Sequence edits in a minibinder against a bacterial four helix bundle protein

The target was a four helix bundle protein from bacteria.

Target sequence: MDYRPIPDRTFEFAVRITKLCSHLDQQPGTPRLLANQLFRSGTSIGANIAESGSAESDRDFISKQSIALKEAKETRYCLRLLIQSEMIPETKVSSLLDECEQLIKIISKSILTAKRKLK

Starting minibinder sequence: SKSPEEILEFLKLILNFLLKPSAFKEVLKGGMHDLKEKEEYVKQQIALLEMLKKAIEKSGNKSEEAKEILEKIEKYIKILEKILKEVEAKQ

In silico complex, binder last:
Amino acid sequence: MDYRPIPDRTFEFAVRITKLCSHLDQQPGTPRLLANQLFRSGTSIGANIAESGSAESDRDFISKQSIALKEAKETRYCLRLLIQSEMIPETKVSSLLDECEQLIKIISKSILTAKRKLK
Amino acid sequence: SKSPEEILEFLKLILNFLLKPSAFKEVLKGGMHDLKEKEEYVKQQIALLEMLKKAIEKSGNKSEEAKEILEKIEKYIKILEKILKEVEAKQ
């Protein structure tokens, strides 16, 4: 089990996403368009997790975490699309997709826990 | 587990990609006419820049290059916050 704090994991994920996006951005057309979408969703996970650490209320925390979850699911979709479209070898993306799946699980559990504390 | 120097290189990579799209430059020049789209985009960029600011501060990197990058991040945040207020006032 990876025990790194979630803000550190999501920051490192953003770095890995950005490296992939830089590679895709070298190809005009559809690869570049997907790179722009992937960059926004992939880096927004960490940005919202970082913002949730400074949340003003439990409801604000849940809101920020929920945005991060939505962005993580969009990132997963984009990574799967890259694999299915064969724009990039699956071997270059598979570990990043695995980490994205883990982040989805972690953030989902964090939200559920926080919602239970409100009730 | 990452050195202060490695963290700075990661920050530079993300920042460079953030600044690269024509959409970012267009917003700074007063473009992007859909106010809701502009608001969402600007909020997203501020959040990302705030994450970078926290990462560089946490890294312990005290080099002049780190200070210059932090100043650049803070300048963009201020500009984007001003734009956000203007967009919110128009709605």

All structures and all effects of edits described here were computed predictions, not measurements.

Step 1. The edit Q44K was made in helix 3 of the starting binder, where the glutamine formed a hydrogen bond with target S44. The variant scored far below the start, which remained the running best. It could not be placed reliably on the target, so the contacts of the lysine were unknown. A glutamine amide can both donate and accept hydrogen bonds, whereas lysine only donates, and its positive charge may also have been unwelcome near target R40.

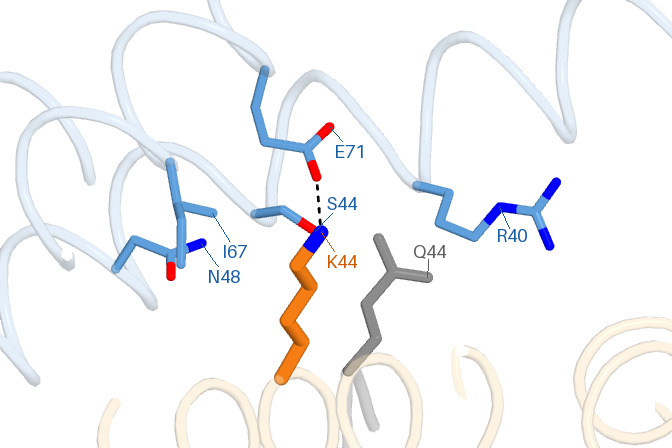
Binder edit Q44K, with the old side chain in gray, the new one in orange, and target residues including R40, S44 and E71 in blue. Throughout, dashed lines are the polar contacts of just the one model drawn; the text counts only contacts that most of the models share.

Step 2. In binder helix 1, F17L changed a phenylalanine that lay against target T18, C21, S22, D25 and F39. The edit was predicted to be very harmful and was dropped. No dependable model of the complex emerged. Leucine is hydrophobic too, so the likely problem was size and shape: it probably could not cover the broad patch spanned by the flat ring.

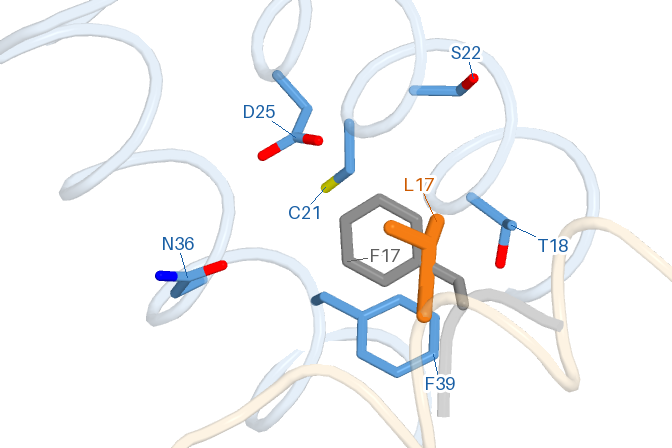
Binder edit F17L among target T18, C21, S22, D25, N36 and F39.

Step 3. M51L replaced a methionine in binder helix 3 that rested on target F11, G46 and A47. This design scored far below the running best and was discarded, with its position on the target uncertain. Glycine and alanine leave a shallow hollow on a helix surface. A flexible, unbranched methionine may have settled into that hollow in a way that the forked leucine could not.

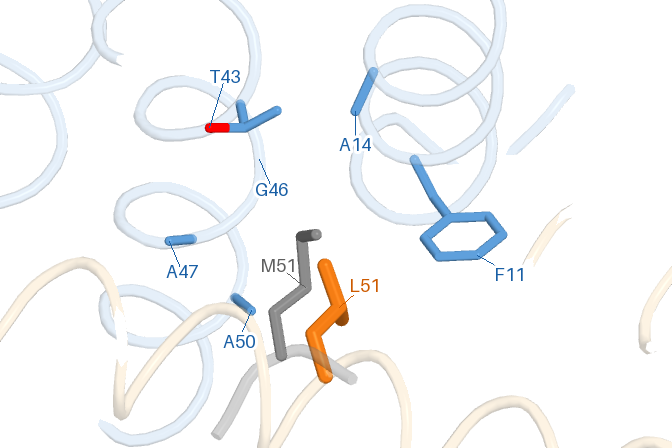
Binder edit M51L with target F11, G46, A47 and nearby residues.

Step 4. Two edits came together, K20D and M51F. Binder K20, in helix 1, had formed a salt bridge with target D25, while binder M51 sat on target F11, G46 and A47. The pair was predicted to be very harmful and was not kept. The binding geometry was unresolved, and either edit could have been responsible. Aspartate might have been repelled by target D25, and a rigid phenyl ring might have fitted poorly where the methionine had been.

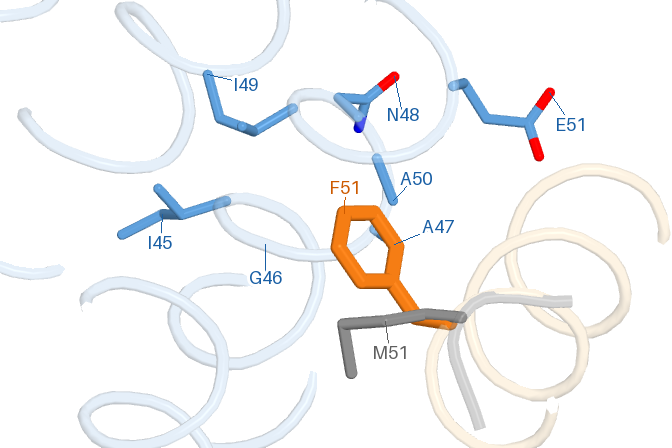
Binder edit M51F, with the variant laid onto the earlier design's pose, near target G46, A47, A50 and E51.

Step 5. L13S and K20Y were combined in binder helix 1, where the leucine touched target T18 and K19 and the lysine paired with target D25. The result scored far below the start, which again stayed in place. There was no trustworthy arrangement from which to read new contacts. Serine offers little nonpolar surface and tyrosine cannot supply a positive charge, so both were plausible losses, but this step could not separate them.

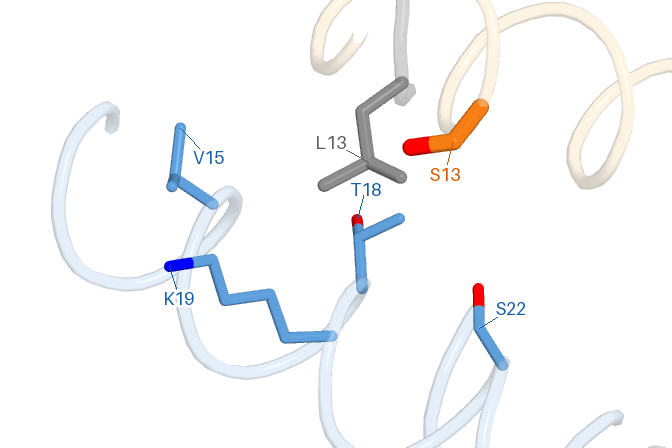
Binder edit L13S facing target V15, T18, K19 and S22.

Step 6. M51V put valine in place of the binder methionine that met target F11, G46 and A47. The predicted harm was large, and the edit was set aside. The complex was again too uncertain to interpret, but valine is short and branches next to the backbone, so it probably lacked the reach. Taken with the leucine result, this suggested that hydrophobicity alone was not enough at this position.

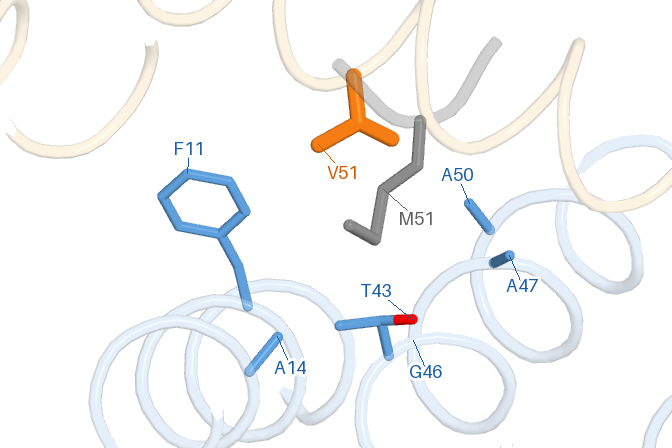
Binder edit M51V beside target F11, A14, T43, G46, A47 and A50.

Step 7. F10E and S22P were made together. Binder F10, in helix 1, leaned on target V15, and binder S22, in helix 2, had no consistent contact with the target. The variant scored far above the start and became the running best, carrying both edits forward. Binder E10 still touched target V15 but lay near the like charge of target E12, while the proline made no lasting contact. These contacts did not explain the gain. Removing a bulky ring may have let helix 1 sit better, or proline may have steadied the beginning of helix 2, but neither edit was tested alone.

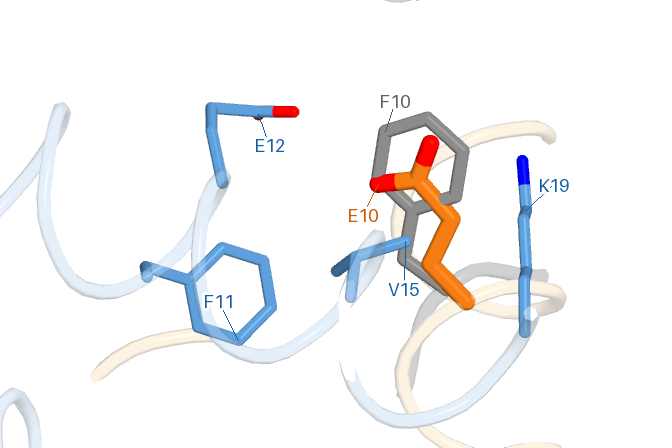
Binder edit F10E with target F11, E12, V15 and K19.

Step 8. L11V shortened a side chain in binder helix 1 that was in contact with target F11. It was predicted to be very helpful, and it joined the running best. Valine kept the contact with target F11, and neighbouring binder E10 now reached that ring as well. Valine is usually less favourable than leucine within a helix, so the benefit more likely came from fit: a smaller side chain may have let the binder settle more closely around the ring.

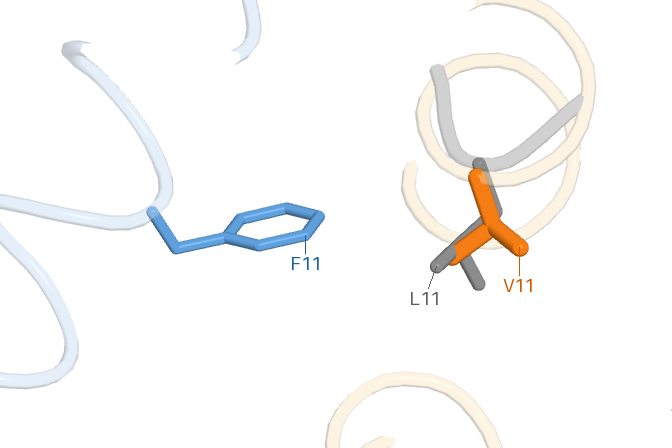
Binder edit L11V next to target F11.

Step 9. L18I was paired with K54M. In binder helix 1, L18 lay on target F39, and in helix 3, K54 gave a hydrogen bond to the backbone of target A50. The design scored about level with the running best, so neither edit was retained. Isoleucine still met target F39, and methionine traded the hydrogen bond for nonpolar contact with target A50. Both sites appeared tolerant, although opposing effects could have cancelled.

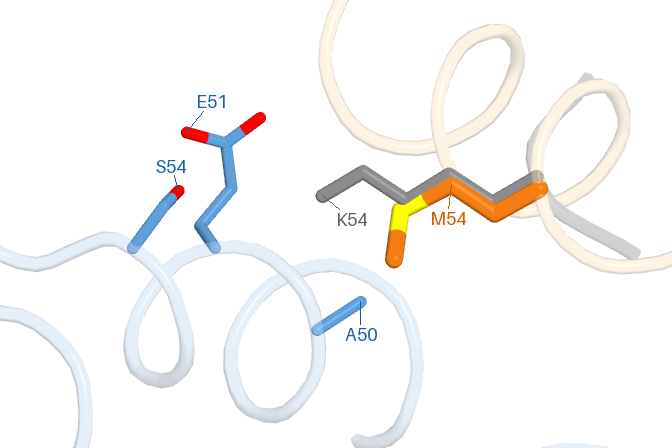
Binder edit K54M near target A50, E51 and S54.

Step 10. P21T altered the loop after binder helix 1, where the proline had no regular partner on the target. The variant scored above the running best and took its place. The threonine only grazed target N36 and F39. Elsewhere, binder Y41 came to rest on target R40, and binder I14 lost a contact with target F11. Since the direct contact was so light, the benefit may have come from releasing the proline's constraint on the backbone and letting the helices adjust.

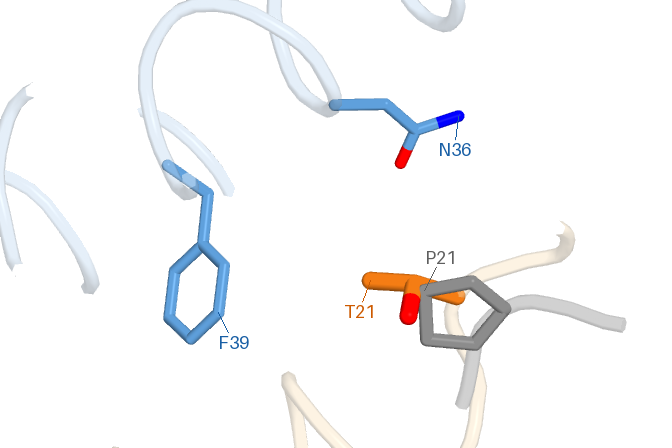
Binder edit P21T with target N36 and F39.

Step 11. I7N and L13F were both made in binder helix 1, where I7 just brushed target F11 and L13 lay against target T18 and K19. Together they were predicted to be harmless, but they brought no gain and were not carried forward. The asparagine remained at the fringe of target F11. The phenylalanine kept the leucine's partners and added target S22, a reminder that a wider contact need not mean a better design.

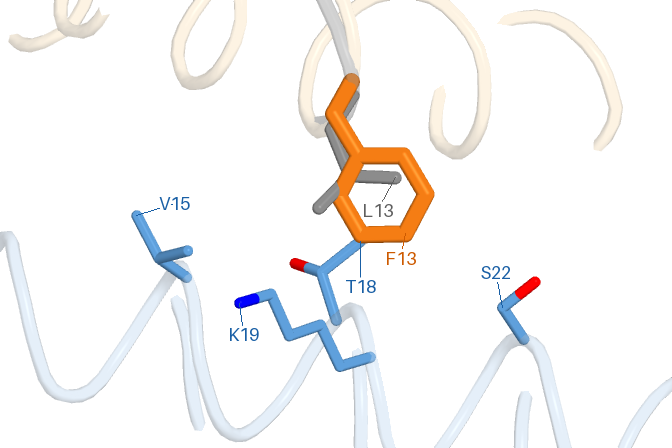
Binder edit L13F alongside target V15, T18, K19 and S22.

Step 12. L13E introduced a negative charge where the binder leucine touched target T18 and K19. The variant scored neither clearly above nor clearly below the running best, which was unchanged. Glutamate formed a salt bridge with target K19 in place of the earlier packing. Lysine has both a hydrocarbon stem and a charged tip, so it could plausibly be engaged either way, with one interaction roughly making up for the other.

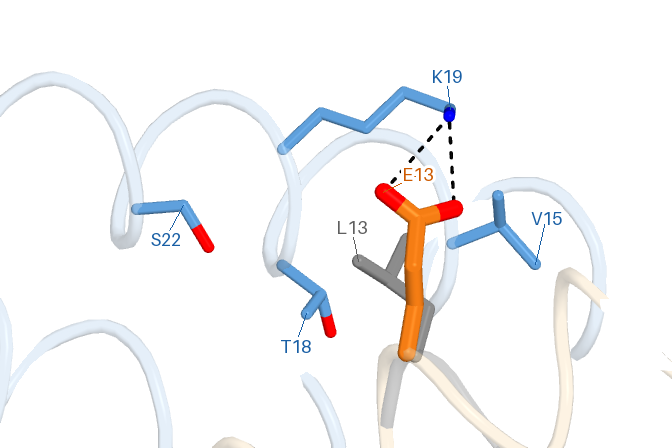
Binder edit L13E opposite target V15, T18, K19 and S22.

Step 13. A55P changed an alanine in binder helix 3 that sat against target F11. The edit was predicted to be harmless, though not helpful, and was left out. Proline kept the contact with target F11, while binder I14 regained that ring and binder M51 lost it. Proline often disrupts a helix, and the contacts did not show why it was tolerated here. The redistribution around the ring may simply have balanced out.

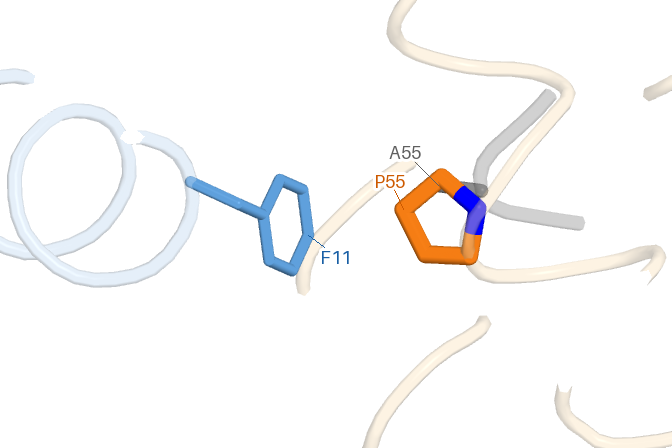
Binder edit A55P beside target F11.

Step 14. E10N removed the charge from a binder residue that touched target F11 and V15 and lay close to target E12. The design scored about the same as the running best and did not replace it. Asparagine preserved both packing contacts without the like-charge pairing. However, binder K2 went from a salt bridge to simple contact with target E12, and binder Y41 left target R40. Either the repulsion had been minor, or these losses offset its relief.

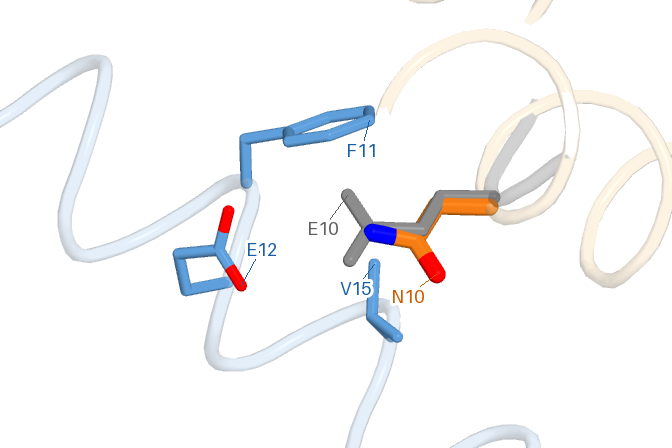
Binder edit E10N with target F11, E12 and V15.

Step 15. E10A came with L19I in binder helix 1. The glutamate lay on target F11 and V15 near target E12, whereas the leucine had no persistent target contact. The combination was predicted to be neutral and was not adopted. Even alanine reached target F11 and V15, the isoleucine stayed out of the interface, and binder Y41 lost its contact with target R40. With glutamate, asparagine and alanine all serving similarly, a negative charge at binder position 10 seemed unnecessary.

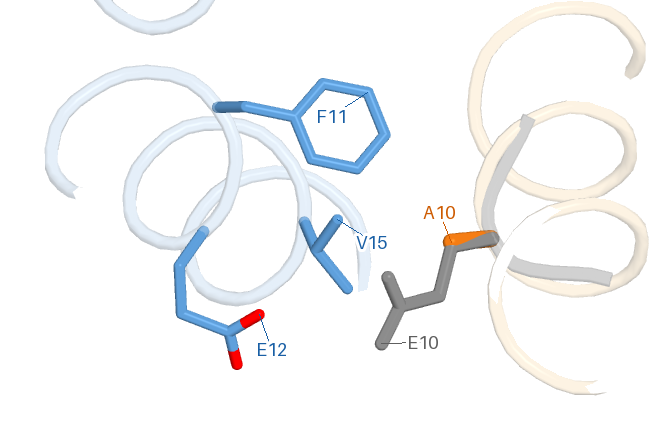
Binder edit E10A facing target F11, E12 and V15.

Step 16. L18M exchanged the binder leucine on target F39 for an unbranched side chain. It scored on a par with the running best, and the leucine stayed. Methionine met the same ring, while the contact between binder Y41 and target R40 disappeared. Together with the isoleucine variant, this suggested that binder position 18 accepted hydrophobic side chains of similar size and differing shape.

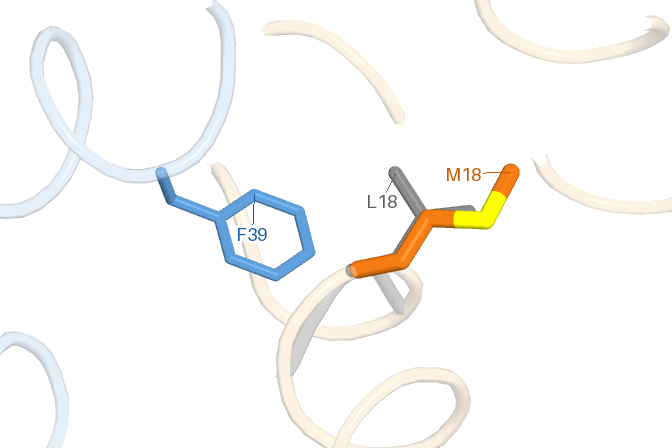
Binder edit L18M next to target F39.

Step 17. I79K placed a lysine in binder helix 4, at a position that did not consistently touch the target. The prediction was essentially unchanged, and the edit was not kept. The lysine found no target partner either, so distance from the interface was the likely explanation. This result said little about how such an edit would affect the stability of the binder itself.

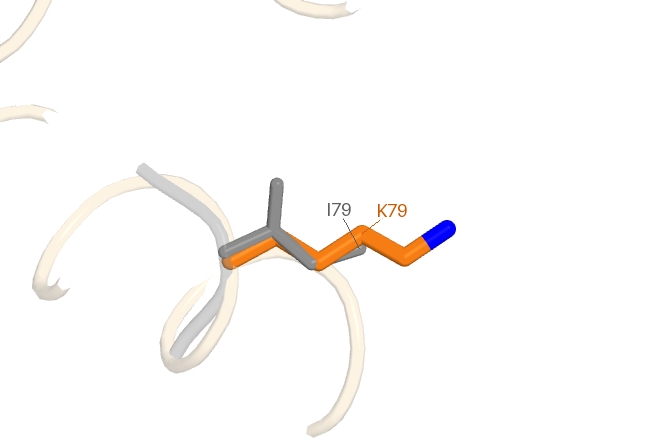
Binder edit I79K, with no target residue close enough to be drawn.

Step 18. A47Q and K54Q were combined in binder helix 3. Binder A47 rested on target A47 and E51, and binder K54 by now only skimmed target A50 and S54. The pair was predicted to be harmless but no better, so the running best stood. Binder Q47 formed a hydrogen bond with target E51, and binder Q54 lightly touched target A50. The new polar interaction may have roughly compensated for the alanine's lost packing.

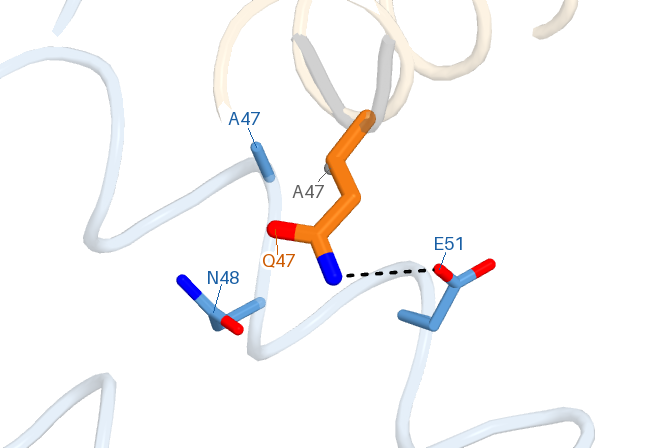
Binder edit A47Q with target A47, N48 and E51.

Step 19. A47G removed the binder methyl group that lay against target A47 and E51. This variant scored about even with the running best and was not taken forward. Glycine made only faint contact with those two residues, and binder Y41 parted from target R40. The methyl group's packing therefore appeared to contribute little.

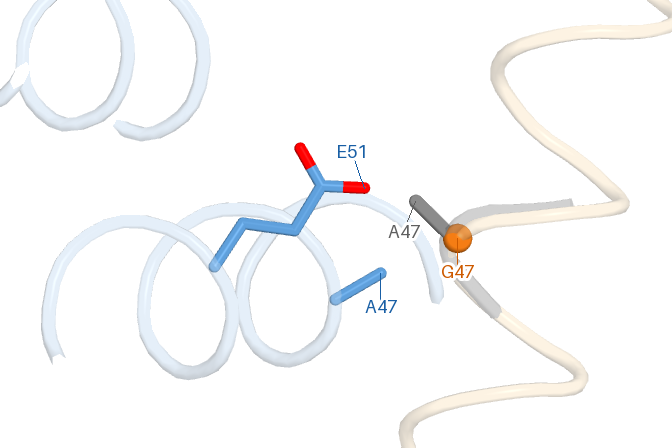
Binder edit A47G near target A47 and E51.

The best design overall was the one from step 10. It carried F10E, L11V, P21T and S22P, scored far above the start, and had a confidently predicted interface.

Final minibinder sequence: SKSPEEILEEVKLILNFLLKTPAFKEVLKGGMHDLKEKEEYVKQQIALLEMLKKAIEKSGNKSEEAKEILEKIEKYIKILEKILKEVEAKQ

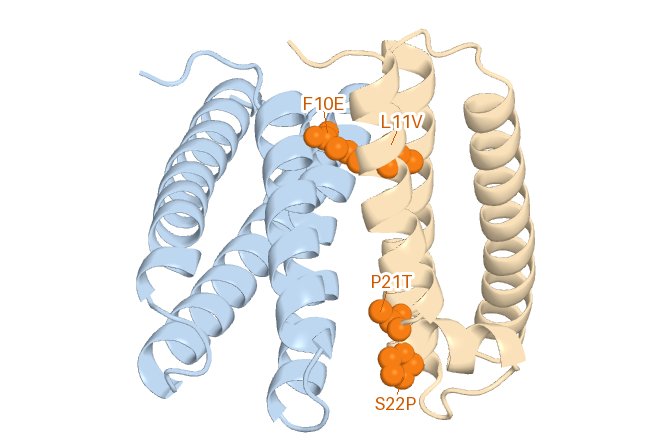
The whole final complex, with the target in pale blue, the binder in pale orange, and the side chains that differ from the start as orange spheres.

For this target, the predictions favored a binder that laid helices 1 and 3 across a largely nonpolar surface including target F11, V15 and F39. The clearest preferences were for an aromatic ring at binder position 17, spanning the patch around target T18, C21 and F39, and a long, flexible methionine at position 51, over target G46 and A47. At binder position 44 they favored a neutral glutamine, which hydrogen bonded to target S44 at the start and to target E71 in the final design. Binder I14 and L48 completed the nonpolar contact, though neither was varied. Salt bridges joined binder K2, K20 and K58 to target E12, D25 and D8, respectively, but none of these lysines was edited alone.

Around that core, the predictions favored valine over leucine at binder position 11, against target F11, and threonine over proline at loop position 21. They also favored replacing the phenylalanine at position 10 together with placing proline at 22, with the credit unresolved. Binder positions 13, 18, 47, 54 and 55 accepted alternatives without gain. The edits to avoid, all tested on the starting design, were leucine at 17, lysine at 44, and the branched leucine or valine at 51, along with the pairs K20D with M51F and L13S with K20Y.